# A helical minibinder against an Actinomycetospora UspA family protein

Target, a nucleotide-binding universal stress UspA family protein: MHTADMPRPGAPDPPAAAVVRAYAPPGRGRHAVVAWARRHAGRTGARVEILVDPAPPGPAGGPAELLGRVLDRALAALAGRPALVDRLARAAAGARMLVVPQRLAGVDELVETAYEPVAVVPDEPSHTRGPVVLALAPRTSDEAVDAAFDAAAQRGAPLLAVRVRDPERALPATRDDQAEAVAEERRDWWDRLSAWHVTHPDVPVEVQVAEGDPALELVDLSLRARLLVLGRSGRGRVLASVAASPVAPVTLRARCPVLVVPPPGPPRRSWWPRSS

Starting binder, 68 residues: MSKEEKIEKLEKIYKKDMKKLDKMYKKAIKKDPENIEELLEEYFNEASNIERMLDKNIERVYSMPDDQ

Predicted complex (target, then binder):
Amino acid sequence: MHTADMPRPGAPDPPAAAVVRAYAPPGRGRHAVVAWARRHAGRTGARVEILVDPAPPGPAGGPAELLGRVLDRALAALAGRPALVDRLARAAAGARMLVVPQRLAGVDELVETAYEPVAVVPDEPSHTRGPVVLALAPRTSDEAVDAAFDAAAQRGAPLLAVRVRDPERALPATRDDQAEAVAEERRDWWDRLSAWHVTHPDVPVEVQVAEGDPALELVDLSLRARLLVLGRSGRGRVLASVAASPVAPVTLRARCPVLVVPPPGPPRRSWWPRSS
Amino acid sequence: MSKEEKIEKLEKIYKKDMKKLDKMYKKAIKKDPENIEELLEEYFNEASNIERMLDKNIERVYSMPDDQ
Repeated sequence: MHTADMPRPGAPDPPAAAVVRAYAPPGRGRHAVVAWARRHAGRTGARVEILVDPAPPGPAGGPAELLGRVLDRALAALAGRPALVDRLARAAAGARMLVVPQRLAGVDELVETAYEPVAVVPDEPSHTRGPVVLALAPRTSDEAVDAAFDAAAQRGAPLLAVRVRDPERALPATRDDQAEAVAEERRDWWDRLSAWHVTHPDVPVEVQVAEGDPALELVDLSLRARLLVLGRSGRGRVLASVAASPVAPVTLRARCPVLVVPPPGPPRRSWWPRSS
Repeated sequence: MSKEEKIEKLEKIYKKDMKKLDKMYKKAIKKDPENIEELLEEYFNEASNIERMLDKNIERVYSMPDDQ
């Protein structure tokens, strides 16, 4: 698939096109990626575009093209990510979503850098009728919450919102005070979701607070979830997370599809003139 | 709940979210006044994001059947 002239990062955020782009090269995992993309697009009235590696330019098809691909891969490695990841991130521009196989080399980097939501599909996803699971963190964006509620509604599934607490946080002195702190945190998270209780009244919602390693707990939940939704943290001095993110390790290890939702881009209209 | 009541609830939630954002950034500016221009830019970006989500949710309410 050749996609002409993609929008550049930094342009005002146009409405996402009603297209789901899926990277489905021949080989293992192709059927899972295509099936997921088609099912998701069908639920949302979007069309599907299947991305393939671009045809070699010109008459190349021999050793020169192979060398070019090797050099592209080497240059991307020197920059700290595969050249394919960069091309996929650009190819996703303006789409509602990019769907990729879990086996994609550099998928962990793709989900951390893409500007659009990325769905990562395992080769043999667990076929479960379980909930849509939303991973909650203090910096979880409204966009990630919104995507999880939409996904649950579209699937007729309940939403399980899970906060995994770092066990090394200071705790109250007694077990009764600890239980009260957990109950209060559960109520705070429930209230955080309150706008979506209004707009998605038919989505059953449960909020859980767990203690442990977020990546390990979320991978365990992926055995019973039909979809796991993760938000990337916001940027900047206040909203950026200093804690290690579970996005990359969960993306690599989950047993269900994972939807990684980027932070929102800058506003379409800026209050601050850009001088450079 | 009527559409008007849903919109009123969404606007109340929005005001609460903005109040939390205001408090967070006032504290951040007090701690780091030398970066106030960056902090204000972040604040306005987040305020815009919250407002955009409110607008989206209001649009959803208008698209619902009456009496939802």

The target site combined an acidic helical patch (D142, E143, D146, D150), a largely nonpolar surface around A195, W196, V198 and T199, and loops at G236–L239 and P264–P267. The binder's first helix lay mainly against the nonpolar surface, and its second reached across all three regions. All structures and outcomes here are computational predictions rather than experimental measurements.

## The proline-rich loop and the nonpolar surface

The first step, R52K, replaced a binder arginine that only grazed target P264 and G265. It was strongly disfavored by the calculation. No reliable binding mode emerged, although the charge was preserved. Arginine's reach or guanidinium group may have mattered, but such light contacts did not explain the loss.

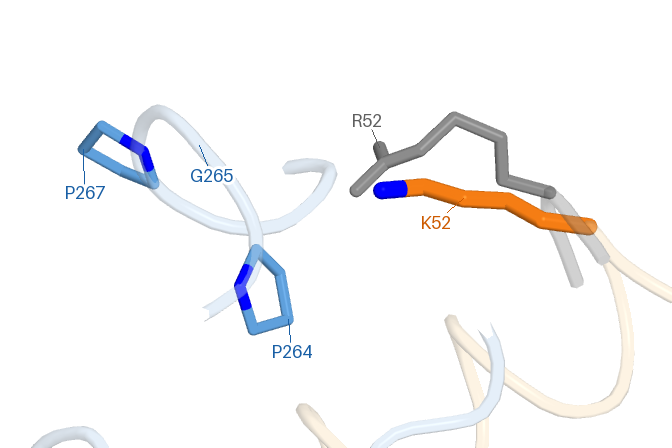
R52K near target P264, G265 and P267, with the old side chain gray, the new one orange and target residues blue. Throughout, dashed lines are the polar contacts of just the one model drawn; some don't hold up in repeat predictions, and the text doesn't count them.

Next came L10M/A28Y/L40V. Binder L10 rested against target A195, V198 and T199, A28 brushed target V238, and L40 had no stable target partner. The combination was predicted to be severely damaging. The complex could not be modelled reliably, and no single mutation could be blamed.

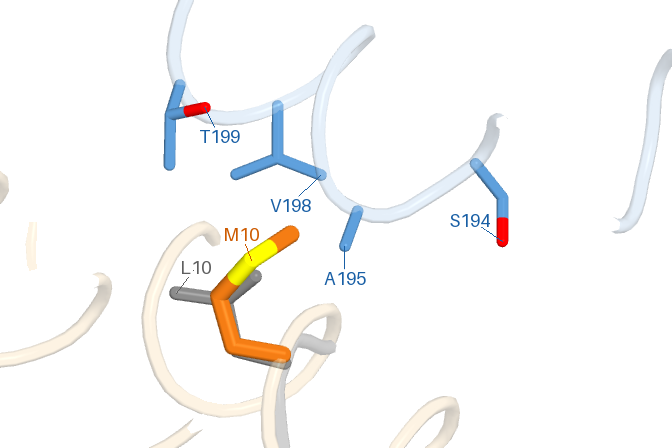
L10M, overlaid on the earlier pose, beside target S194, A195, V198 and T199.

N57H changed a second-helix asparagine that touched target T199. This mutation was expected to enhance affinity, and it became the current lead. The histidine contacted target A195, W196 and T199 and hydrogen-bonded to T199, while binder E41 gained a salt bridge to target R269. A compact, polar ring probably suited this spot by covering nonpolar surface while accommodating the threonine hydroxyl.

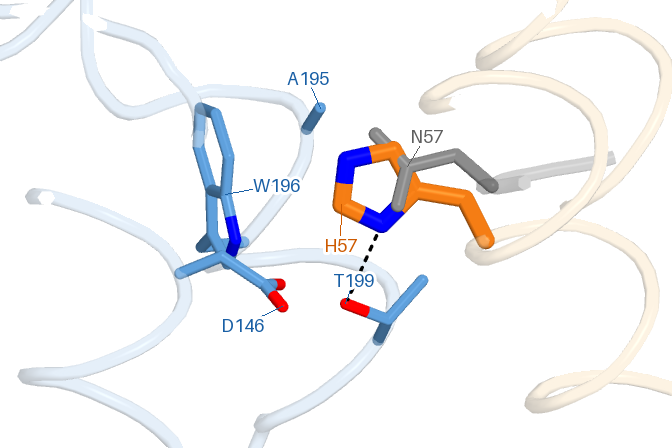
N57H with target D146, A195, W196 and T199.

## The R237 loop and the margins of the site

E46D shortened a binder glutamate that lay against target L239. The calculation was indifferent, so the lead stayed. The aspartate made no lasting contact, and the pose shifted, bringing binder M24 to target L239 and binder A47 and S48 to target W271. These gains may have offset losses that included binder N35's hydrogen bond to target R237.

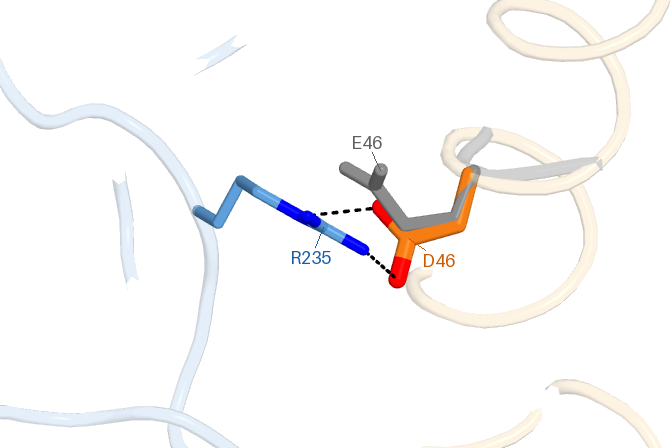
E46D near target R235, with the old binder overlaid on the new pose.

In the first helix, K16R replaced a lysine without a steady target contact. It was predicted to be tolerated, with no gain, and was not kept. The arginine hydrogen-bonded to target S194 and the backbone of target D191. Exposed bonds like these compete with water, which may explain why they added little.

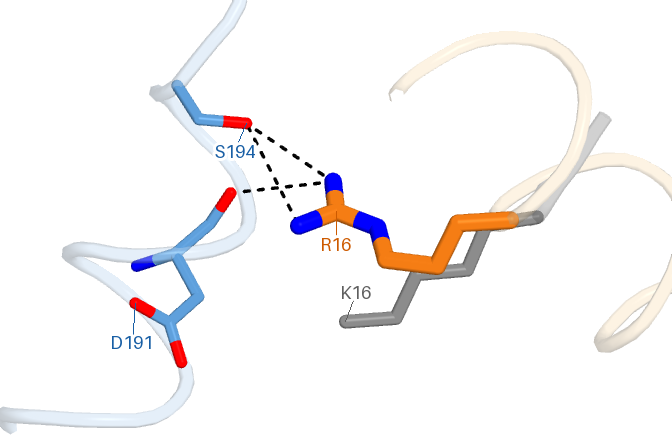
K16R with target D191 and S194.

L39A trimmed a binder leucine that leaned on target R237. Predicted affinity hardly moved, and the lead was unchanged. The alanine only skimmed target V238, and binder N35 lost its hydrogen bond to R237, suggesting that neither original contact was essential.

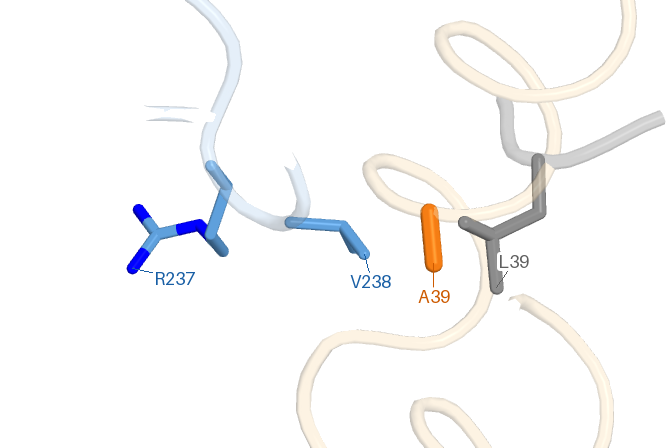
L39A beside target R237 and V238.

The following step, Y43R, altered a binder tyrosine with no regular target partner. It was neutral in the calculation and was set aside. The arginine found no partner either, consistent with a position outside the working interface.

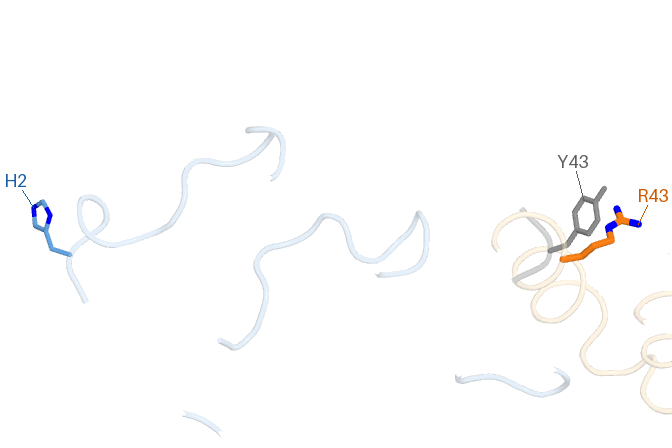
Y43R with target H2.

## Around W196 and T199

K9L/E51L/H57Q changed three binder positions. K9 touched target V198, E51 had no steady contact, and H57 covered target A195, W196 and T199. The set was predicted to be tolerated but did not displace the lead. L9 still met V198, L51 remained unengaged, and Q57 kept the W196 contact and the T199 hydrogen bond. Glutamine could plausibly stand in for histidine, although it was not tested alone.

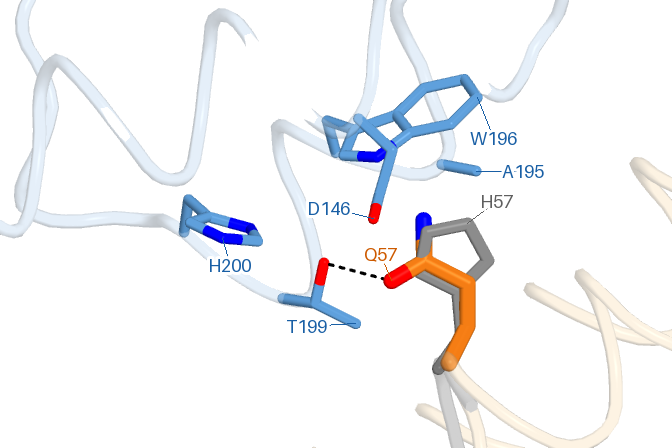
H57Q among target D146, A195, W196, T199 and H200.

E42D/R52Q/H57Y followed. Binder E42 hydrogen-bonded to the backbone of target R237 and V238, R52 lightly touched target E143, P264 and G265, and H57 sat by target W196 and T199. The calculation strongly disfavored this variant, which yielded no dependable pose. A shorter acid might have missed the loop backbone, tyrosine might have been too bulky, or losing R52 might again have been costly, but these effects could not be separated.

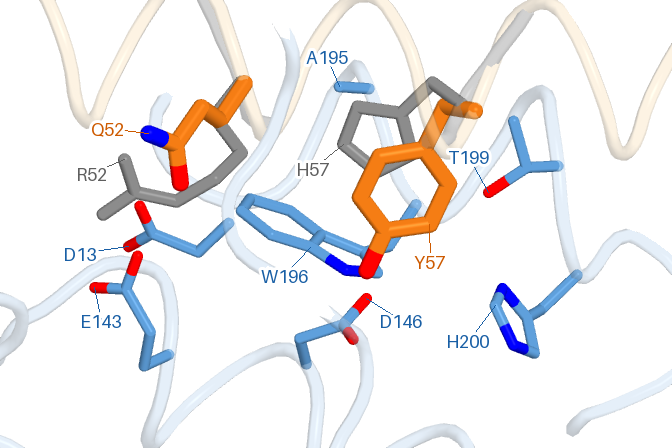
H57Y and R52Q, overlaid on the earlier pose, near target E143, D146, A195, W196 and T199.

H57F then changed only the histidine that hydrogen-bonded to target T199. It was expected to reduce affinity. Phenylalanine retained the contacts with target A195, W196 and T199 but could not form the hydrogen bond, and binder N35 lost touch with target R237. Together with the earlier variants, this suggested a preference for a moderately sized polar side chain.

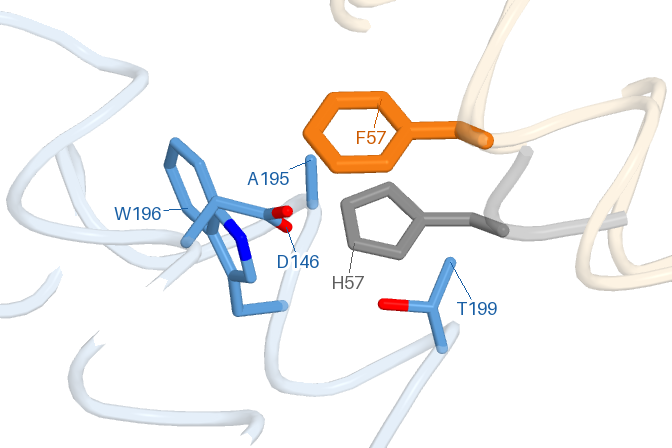
H57F with target D146, A195, W196 and T199.

## Charged partners: R237, D146 and D150

E38A removed a binder glutamate that formed a salt bridge with target R237. The prediction was essentially unchanged, and the lead stood. Alanine made only glancing contact with R237, while binder F44 reached target P273. The salt bridge was apparently dispensable, perhaps because it was exposed to solvent.

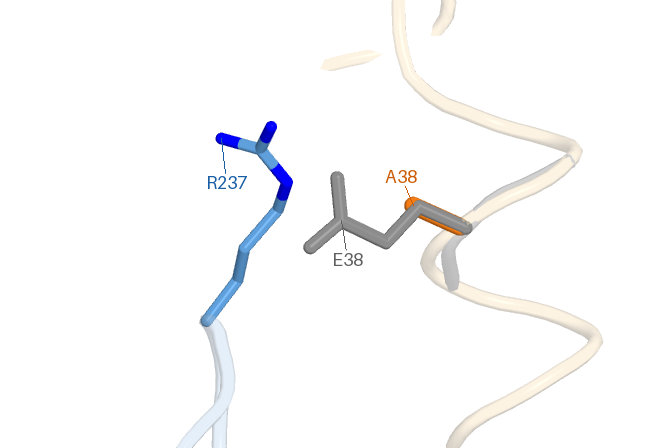
E38A beside target R237, with the old binder overlaid on the new pose.

K56M replaced the binder lysine that paired with target D146. This step was predicted to be damaging. Methionine still lay against D146 but offered no salt bridge, so the lysine's charge probably mattered more than its shape.

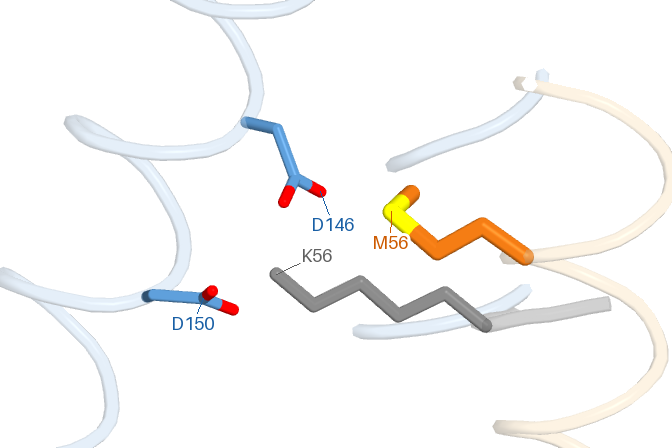
K56M facing target D146 and D150.

M24F/E38L/R60Q touched both ends of the site. Binder M24 contacted target V238, E38 paired with target R237, and R60 bridged target D146 and D150 while resting on T199 and H200. The combination was expected to reduce affinity sharply. The pose shifted, F24 lost steady contact, L38 moved to target L239, and Q60 scarcely reached the arginine's former partners. Losing R60's salt bridges was a plausible cause, though it was not isolated.

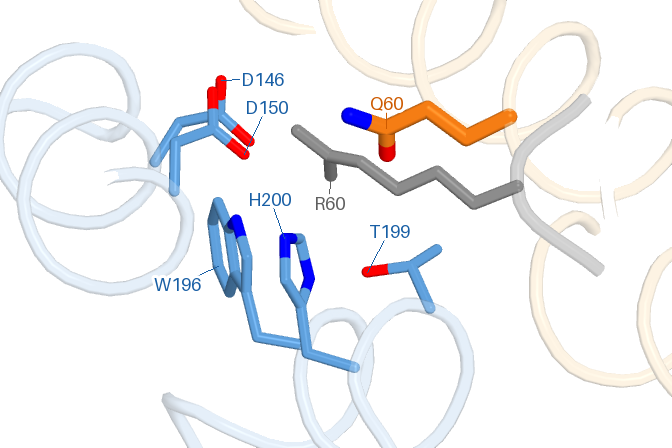
R60Q with target D146, D150, W196, T199 and H200.

K56H offered another replacement for the lysine paired with target D146. The calculation disfavored it. Histidine made a hydrogen bond to D146 in place of the salt bridge, and binder H57 lost its bond to target T199. Because histidine is mostly uncharged at neutral pH, both substitutions at 56 pointed to a need for positive charge.

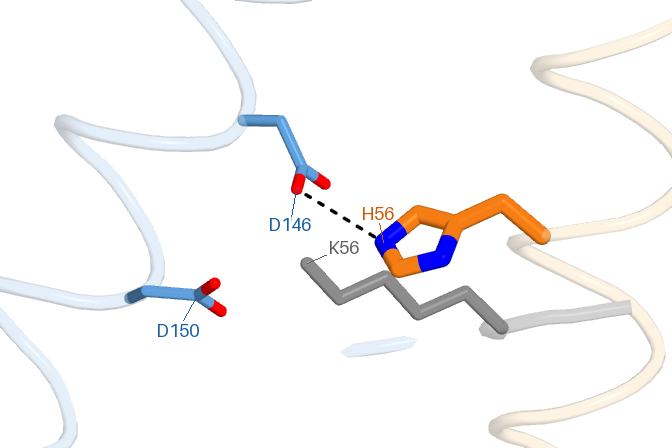
K56H facing target D146 and D150.

## The D142 edge, the prolines and V198

N45D/I50K/L54H changed three second-helix residues, none of which had a steady target contact. The set was predicted to be advantageous and became the current lead. D45 settled against target P266 and P267, K50 formed a salt bridge with target D142 despite the nearby positive charge of target R192, and H54 stayed unengaged. The wider footprint may have accounted for the gain, but no mutation could be credited individually. Binder H57's hydrogen bond to T199 and binder E41's bridge to R269 both disappeared, so neither seemed indispensable.

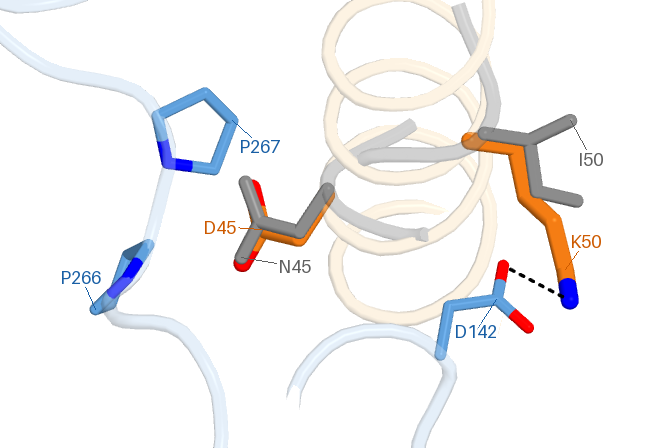
N45D and I50K with target D142, P266 and P267.

K6N shortened a first-helix lysine that touched target V198. It was predicted to be tolerated without benefit and was not adopted. Asparagine kept the contact, which apparently did not depend on charge.

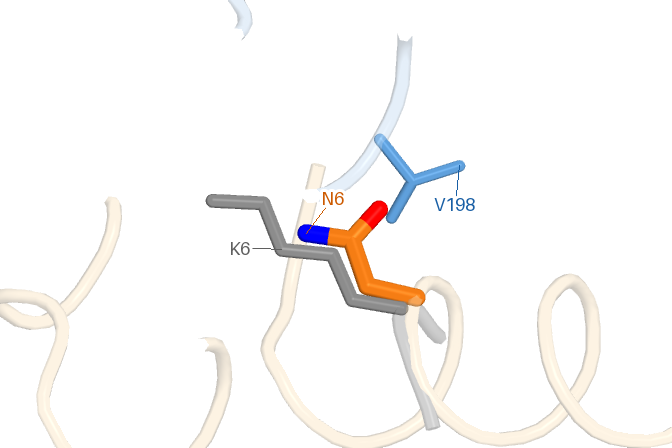
K6N beside target V198.

## What the target asks of a binder

The best design carried N45D/I50K/L54H/N57H. It had a confidently modelled interface and was expected to bind better than the starting binder.

Final sequence: MSKEEKIEKLEKIYKKDMKKLDKMYKKAIKKDPENIEELLEEYFDEASNKERMHDKHIERVYSMPDDQ

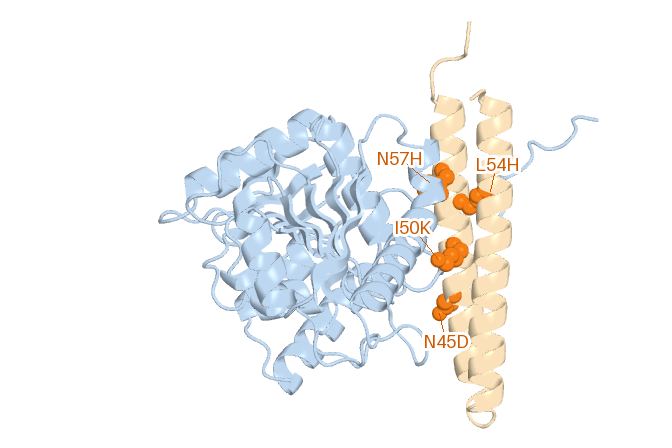
The final complex, with the target pale blue, the binder pale orange and side chains that differ from the start shown as orange spheres.

The predictions favored positive charge facing the target's acidic patch. The clearest case was binder K56 opposite D146, while support for binder R60 opposite D146 and D150, and K50 opposite D142, came from combined mutations. At binder position 57, they favored a medium-sized polar residue, histidine or possibly glutamine, against target W196 and T199.

The modelled interface also rested on nonpolar binder residues: L10 and I13 near target A195, M53 against W196, and M24 and Y25 against V238. Binder E42 held the backbone of the R237 loop, and D45 met the prolines. None of these was tested alone. Binder positions 6, 16, 38, 39, 43 and 46 each accepted the substitution tried.

The calculations argued against neutralizing position 56, placing phenylalanine at 57, or replacing R52, where even lysine was strongly disfavored despite the arginine's sparse contacts.